Biochemist: How does the starting nanobody sit on its target, an invertase inhibitor from Caryophyllales?

Target: MYIISFFVMFSFFLHSSSNATNIIPDTCKEISKDDPDVTYGFCLRALGSNPRNSESKTTLTTIDQLGSISFKLGISKAIATKSRIENLLKDPHTDPRNTRVLKLFLEQYLDALMDLEGGIKALRVKDYLEANNRATSATISALTCKDDRKAKKRIPGLYKENDDFFQLNSISISITNMLFERDHGKMTF

Starting nanobody: QVQLQQSGGGLVQAGGSLRLSCAASGRTSRIKAMGWFRQAPGKEREFVGGIRWSGGSTTYADSVRGRFTISRDDAKATVYLQMNSLKPEDTAVYYCATSANPFYLNYQEQYNIWGQGTQVTVSS

The two are predicted to dock like this:
């Protein structure tokens, strides 16, 4: 509850803002409509589970903030996945047939981290096309990691994390497109 | 990896038709879009048209709209460019490509895998 002296202002402001809903469900509907590789359920869990969103219950989450959140989620996933790869490479019990795939994953996740960090910098200066390009490059890194059926059977958790990373980057692609279109209108295709 | 194999093309008289093919092989899951580009001698490569993989929606450059049609065969992971009412200015090397981005089909920087190119020559 805000300062009592602004109760009428808050009622009027909240009444004006009552047409502004929690944007996460509607954003996730639009994302999953535009990109079937992102499920609505995954999007809701990813964007709705952010502790910052939970702590900000009294303020509206903006599409700009969701863009930033989506890149930070991708970075966090990439850091965690990179750490798991490094631990597997150091573990003497790791199947040696996995070494080549693990090194490929490590290389790709390092590149993706650089791309996503660059994407956050682009968001800060409202360069939404550059942020979109950076998320696309991180998506390509995840796609490069997919292609070994035998390794997938031996280390299925790593491939699950890579699928989640792919969906997170696809969310970032969609949100940066929404930001670009808000500021520049829809591009003709 | 994904590899693109192009076929079709050749020499045709103005007003004629050609059909180009672009077959994807390897890891074709999660292709988000495919596009066609062309490059005439001495010119920059330009967008011709593209297709979103899911839903199959298409878009075209203004210079080919109404004359060119993109279609796909999901079972073969193949896209086609049907070119009708061909003009001498359509003479170019045609490239297909795949994209990891479903939004900016005309933005060639979004395309990560490219076909080898197919020559189309339209004579008067």
């Amino acid at each position: 509850m805000y300062i009592i002296s602004f109760f009428v202002m808050f009622s009027f402001f909240l009444h004006s803002s009552s047409n502004a809903t929690n944007i996460i469900p509607d954003t996730c509907k639009e994302i999953s409509k535009d990109d079937p590789d992102v499920t609505y359920g995954f999007c809701l869990r990813a964007l709705g589970s952010n502790p910052r969103n939970s702590e900000s219950k009294t303020t509206l989450t903006t599409i700009d903030q969701l863009g930033s959140i989506s890149f930070k989620l991708g970075i966090s996933k990439a850091i965690a996945t990179k750490s798991r790869i490094e631990n597997l490479l150091k573990d003497p019990h790791t199947d040696p047939r996995n070494t080549r795939v693990l090194k490929l994953f490590l290389e790709q996740y390092l590149d993706a981290l650089m791309d996503l960090e660059g994407g956050i910098k682009a968001l800060r200066v409202k360069d939404y096309l550059e942020a979109n390009n950076r998320a696309t490059s991180a998506t390509i890194s995840a796609l490069t990691c997919k292609d070994d059926r035998k390794a997938k059977k031996r280390i299925p958790g790593l491939y699950k994390e890579n699928d989640d990373f792919f969906q997170l980057n696809s969310i970032s692609i969609s949100i940066t497109n929404m930001l670009f279109e808000r500021d520049h209108g829809k591009m003709t295709f | 990896q994904v590899q693109l194999q192009q076929s079709g093309g050749g020499l045709v008289q103005a007003g004629g038709s050609l059909r180009l093919s672009c077959a994807a092989s390897g890891r074709t899951s999660r292709i988000k879009a495919m596009g066609w580009f062309r490059q005439a001698p001495g010119k920059e490569r330009e967008f011709v048209g593209g297709i979103r993989w899911s839903g199959g929606s298409t878009t075209y450059a203004d210079s080919v709209r109404g004359r060119f049609t993109i279609s796909r065969d999901d079972a073969k992971a193949t896209v086609y460019l049907q070119m009708n009412s061909l003009k001498p200015e359509d003479t170019a090397v045609y490239y297909c490509a795949t994209s990891a981005n479903p939004f900016y089909l005309n933005y060639q920087e979004q395309y990560n895998i490219w076909g080898q190119g197919t020559q189309v020559t339209v004579s008067s």

Structural biologist: Its CDR1 faces a cluster of aspartates, CDR3 lies across helices, and CDR2 meets loops. Numbering runs sequentially along each chain. All structures and outcomes here are computed, not measured.

Biochemist: The first step is Tyr104→Leu in CDR3. What happens?

Structural biologist: The tyrosine touches target Leu129, Asn132, Phe180 and Met187 and hydrogen-bonds to Asn177. With leucine, predicted binding is stronger, making this the reference, the design that later edits build on and are compared with. Leucine keeps Asn132 and Phe180, so compact hydrophobic contact may matter more than that bond.

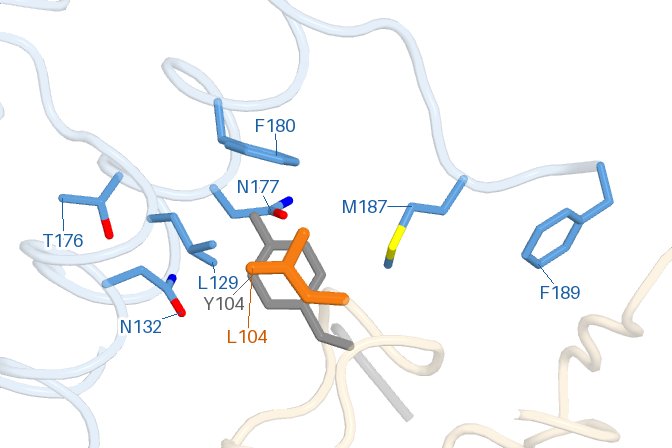
Tyr104→Leu near target Asn132, Asn177 and Phe180, with the old side chain gray, the new orange and target residues blue. Throughout, dashed lines are the polar contacts of just the one model drawn; the text follows the consensus of the predictions, so the two can differ.

Biochemist: And Arg52→Tyr in CDR2?

Structural biologist: The arginine forms a salt bridge with target Asp34. Predicted binding is greatly reduced, and no reliable placement emerges, probably because tyrosine cannot replace the charge.

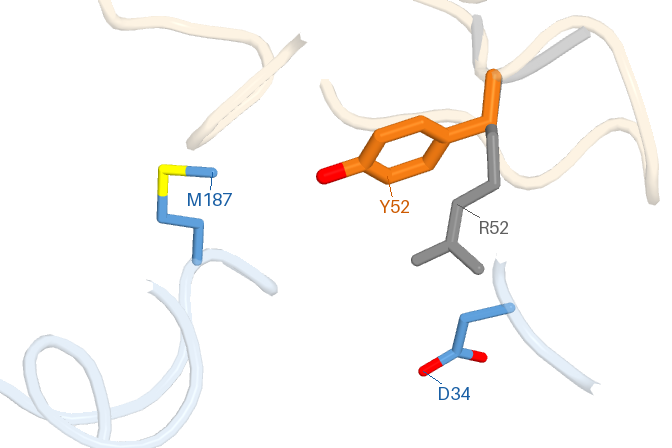
Arg52→Tyr overlaid on the reference pose, near target Asp34 and Met187.

Biochemist: What about Tyr107→Phe in CDR3?

Structural biologist: The tyrosine rests against target Leu129. Predicted binding is essentially unchanged, so the reference stays. Phenylalanine keeps that contact, suggesting the hydroxyl adds little.

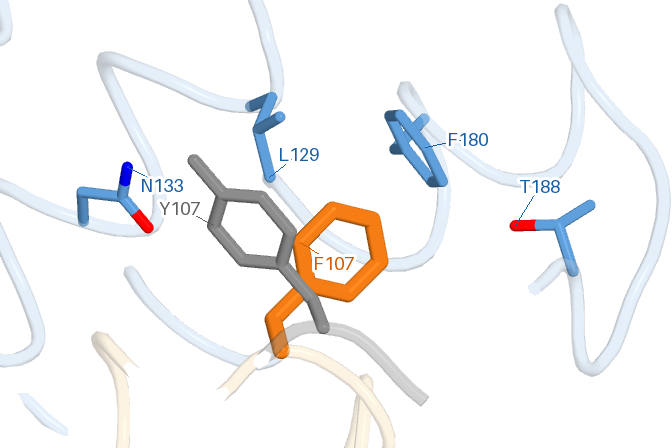
Tyr107→Phe near target Leu129 and Asn133.

Biochemist: Asn112→Lys, further along CDR3?

Structural biologist: The asparagine touches target Ile140. The variant performs about equally in silico and is not kept. Lysine touches the same residue, apparently finding no partner for its charge.

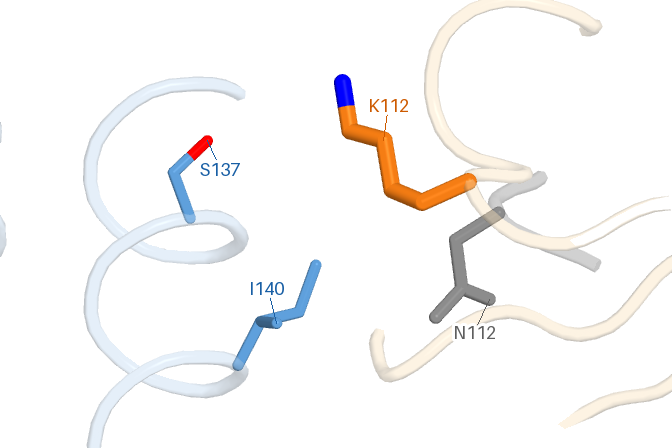
Asn112→Lys beside target Ser137 and Ile140.

Biochemist: How does Arg27→Lys + Ser54→Gln + Asn101→Leu fare, with an edit in each CDR?

Structural biologist: Arg27 pairs with target Asp147, Ser54 touches target Pro36, and Asn101 hydrogen-bonds to target Asn132 and Thr136. This is expected to be a much weaker binder, with no dependable pose. Losing Asn101's bonds could contribute, but the edits cannot be separated.

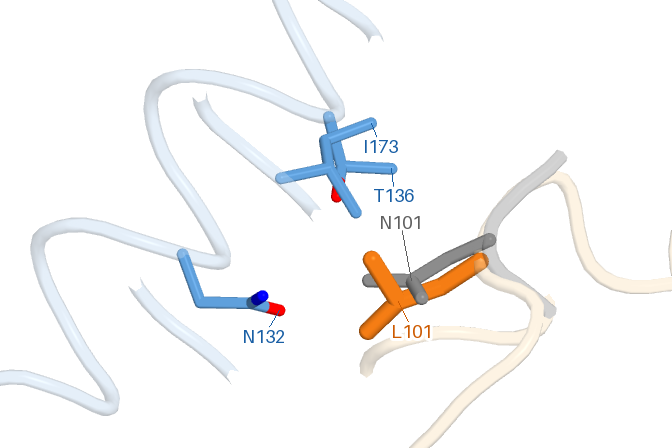
Asn101→Leu overlaid on the reference pose, near target Asn132, Thr136 and Ile173.

Biochemist: Lys32→Gln in CDR1?

Structural biologist: The lysine forms salt bridges with target Asp35 and Asp37, hydrogen-bonds to Ser170 and touches Phe166. Predicted binding is far weaker, and the complex becomes uncertain. A neutral amide probably cannot satisfy this acidic patch.

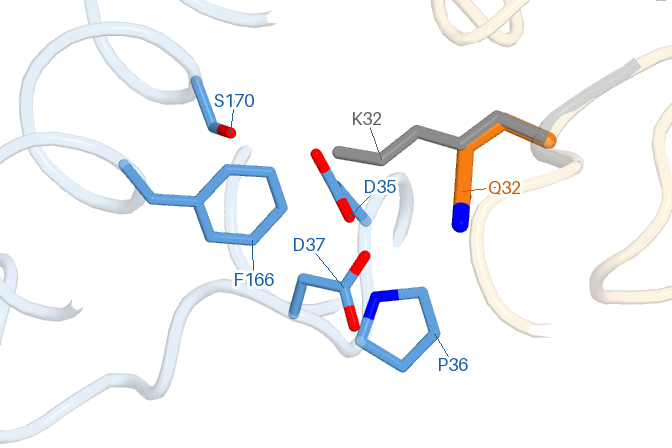
Lys32→Gln overlaid on the reference pose, near target Asp35, Asp37 and Ser170.

Biochemist: What does Tyr107→Asp do?

Structural biologist: It replaces the ring lying against target Leu129. The variant underperforms badly in silico and cannot be placed reliably. A negative charge may be costly beside that hydrophobic residue.

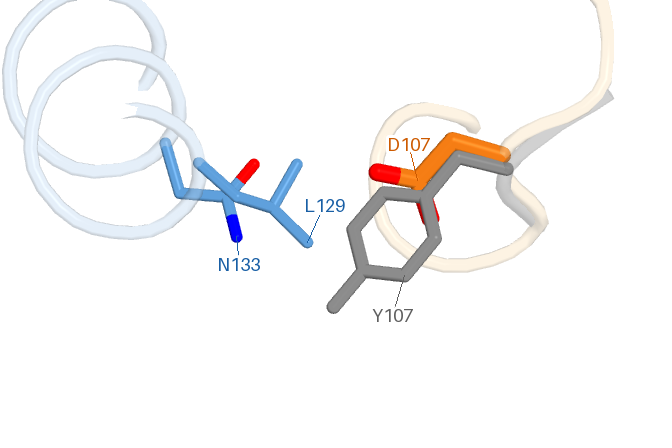
Tyr107→Asp overlaid on the reference pose, near target Leu129 and Asn133.

Biochemist: And Arg27→Asn in CDR1?

Structural biologist: The arginine pairs with target Asp147 but also lies near target Arg149. Predicted binding is improved, and this becomes the reference. Asparagine makes no lasting contact, and binder Arg30 no longer sits close to target Lys146. Relief of repulsion may outweigh the lost salt bridge.

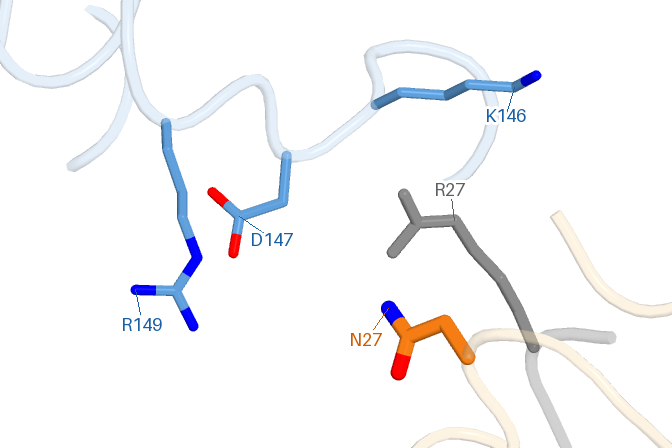
Arg27→Asn near target Lys146, Asp147 and Arg149.

Biochemist: What about Asn27→Arg + Ala100→Leu + Tyr107→Asn?

Structural biologist: Asn27 has no steady partner, Ala100 in CDR3 only grazes target Thr139, Ile140, Leu143 and Ile173, and Tyr107 touches target Leu129. The combination outperforms the reference in silico and replaces it.

Leu100 settles against target Thr139, Ile140 and Leu143. Binder Asn107 and Glu109 hydrogen-bond to target Asn133, while binder Gln110 loses its bonds. The restored Arg27 regains both its salt bridge and its like-charged neighbor. Filling the space at position 100 plausibly helps, but no edit can be credited alone.

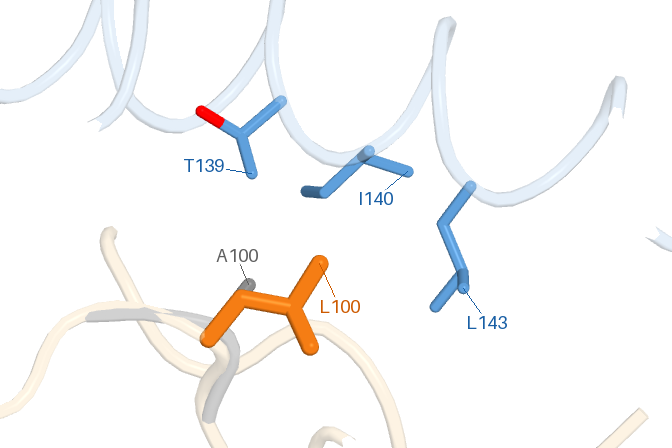
Ala100→Leu beside target Thr139, Ile140 and Leu143.

Biochemist: Ser54→Ile in CDR2?

Structural biologist: The serine sits against target Pro36. Predicted binding is much weaker. Isoleucine keeps that contact, but binder Lys32 loses its bond to target Ser170, and binder Thr59 and Leu105 leave target Met187. The extra bulk may shift the nanobody.

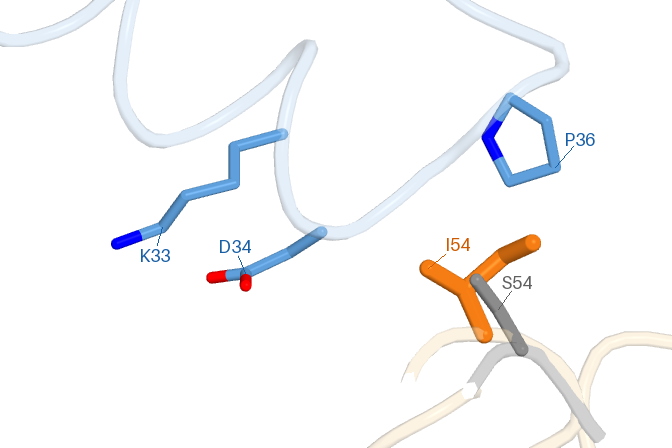
Ser54→Ile near target Lys33, Asp34 and Pro36.

Biochemist: How about Leu105→Tyr in CDR3?

Structural biologist: The leucine contacts Met187 and Phe189 in the target's tail. Predicted binding is sharply reduced. Tyrosine keeps only Met187, binder Thr59 loses target Met187 and Thr188, and binder Leu104 loses target Phe180. The ring may be too large here.

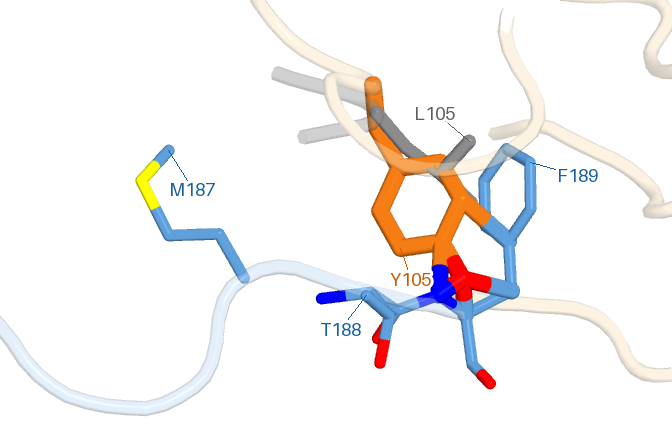
Leu105→Tyr beside target Met187, Thr188 and Phe189.

Biochemist: Leu104→Val?

Structural biologist: This leucine leans on target Phe180. The variant is expected to be a far weaker binder, and its position is unresolved. Valine may be too short to reach the ring.

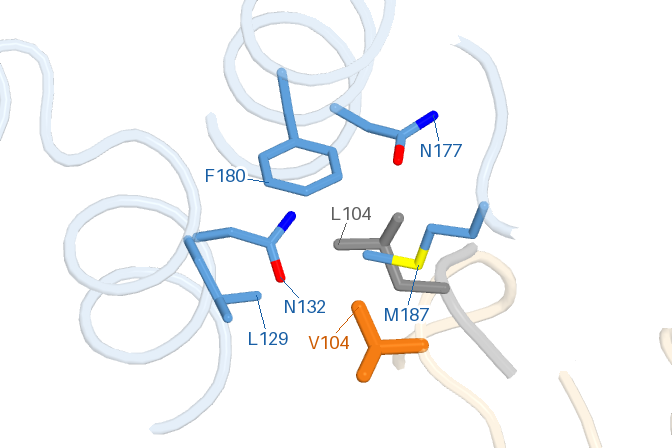
Leu104→Val overlaid on the reference pose, near target Leu129, Asn132 and Phe180.

Biochemist: And Phe103→Asp, next door?

Structural biologist: The phenylalanine nestles among target Asp34, Ile173, Ser174 and Asn177. Predicted binding is far weaker, without a convincing pose. Aspartate likely sacrifices that packing and repels Asp34.

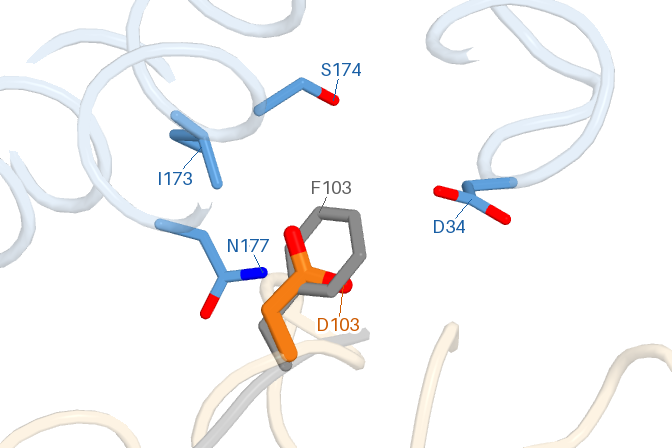
Phe103→Asp overlaid on the reference pose, near target Asp34, Ile173 and Asn177.

Biochemist: What comes of Arg30→Tyr + Asn101→Ser + Glu109→Asn?

Structural biologist: Arg30 in CDR1 forms salt bridges with target Asp37 and Asp163. In CDR3, Asn101 hydrogen-bonds to target Asn132 and Thr136, and Glu109 to target Asn133. This step heavily underperforms in silico, yielding no trustworthy complex. The lost salt bridges are plausible culprits, though any of the edits could contribute.

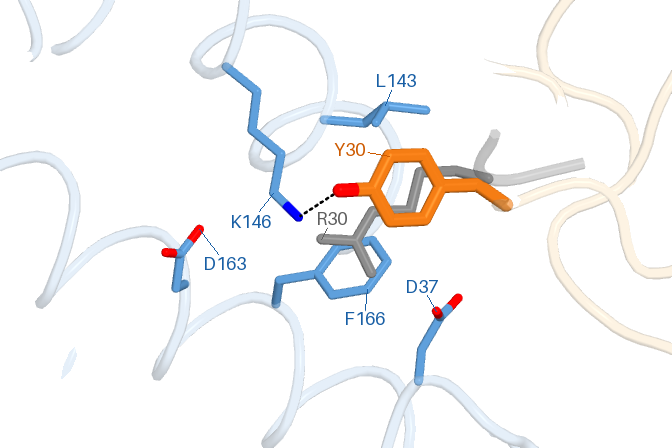
Arg30→Tyr near target Asp37, Asp163 and Phe166.

Biochemist: Leu104→Ile?

Structural biologist: The leucine's partner is target Phe180. With its isomer, predicted binding is greatly reduced. Isoleucine keeps Phe180 and adds Leu129, so its own contacts don't explain the drop. Binder Thr59 and Leu105 lose target Met187, hinting that branching near the backbone, shared with valine, disturbs the loop.

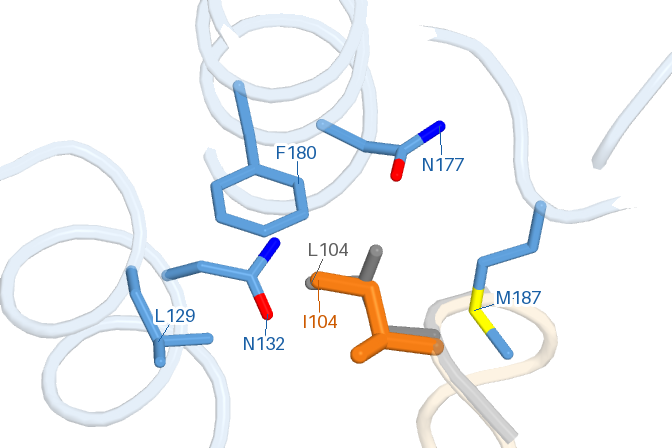
Leu104→Ile near target Leu129, Phe180 and Met187.

Biochemist: And Leu105→Phe?

Structural biologist: The leucine spans target Met187 and Phe189. Predicted binding is much weaker. The new ring keeps only Phe189, and although binder Phe47 and Asp62 also gain contact there, binder Thr59 loses target Met187 and Thr188. As with tyrosine, an aromatic ring seems to rearrange the tail.

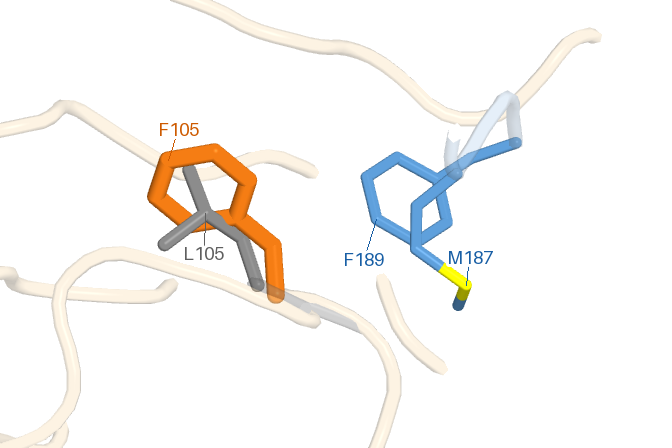
Leu105→Phe beside target Met187 and Phe189.

Biochemist: Which design comes out best overall?

Structural biologist: The one carrying Ala100→Leu + Tyr104→Leu + Tyr107→Asn, with Arg27 as at the start. Its predicted binding is far stronger than the starting design's, and its interface is modelled with confidence.

Final nanobody: QVQLQQSGGGLVQAGGSLRLSCAASGRTSRIKAMGWFRQAPGKEREFVGGIRWSGGSTTYADSVRGRFTISRDDAKATVYLQMNSLKPEDTAVYYCATSLNPFLLNNQEQYNIWGQGTQVTVSS

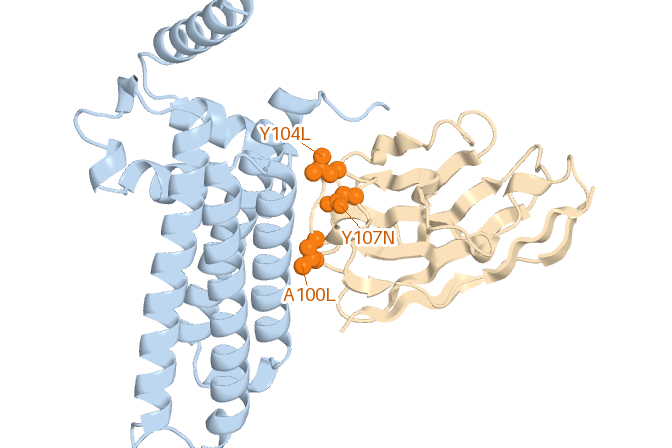
The final complex, with the target pale blue, the binder pale orange and side chains that differ from the start as orange spheres.

Biochemist: So what does this target want from a binder?

Structural biologist: The predictions favor positive charges facing its aspartates: binder Lys32, Arg52 and probably Arg30. Arg27's salt bridge appears dispensable.

In CDR3 they favor closely fitted hydrophobic side chains: Phe103 against target Ile173, Leu104 against target Phe180, and Leu105 against the tail. Binder Leu100 and hydrogen-bonding Asn101 and Asn107 also look useful, though that evidence comes from combined edits.

They argue against neutralizing binder positions 32 or 52, aspartate at 103 or 107, valine or isoleucine at 104, aromatic rings at 105, and added bulk at 54.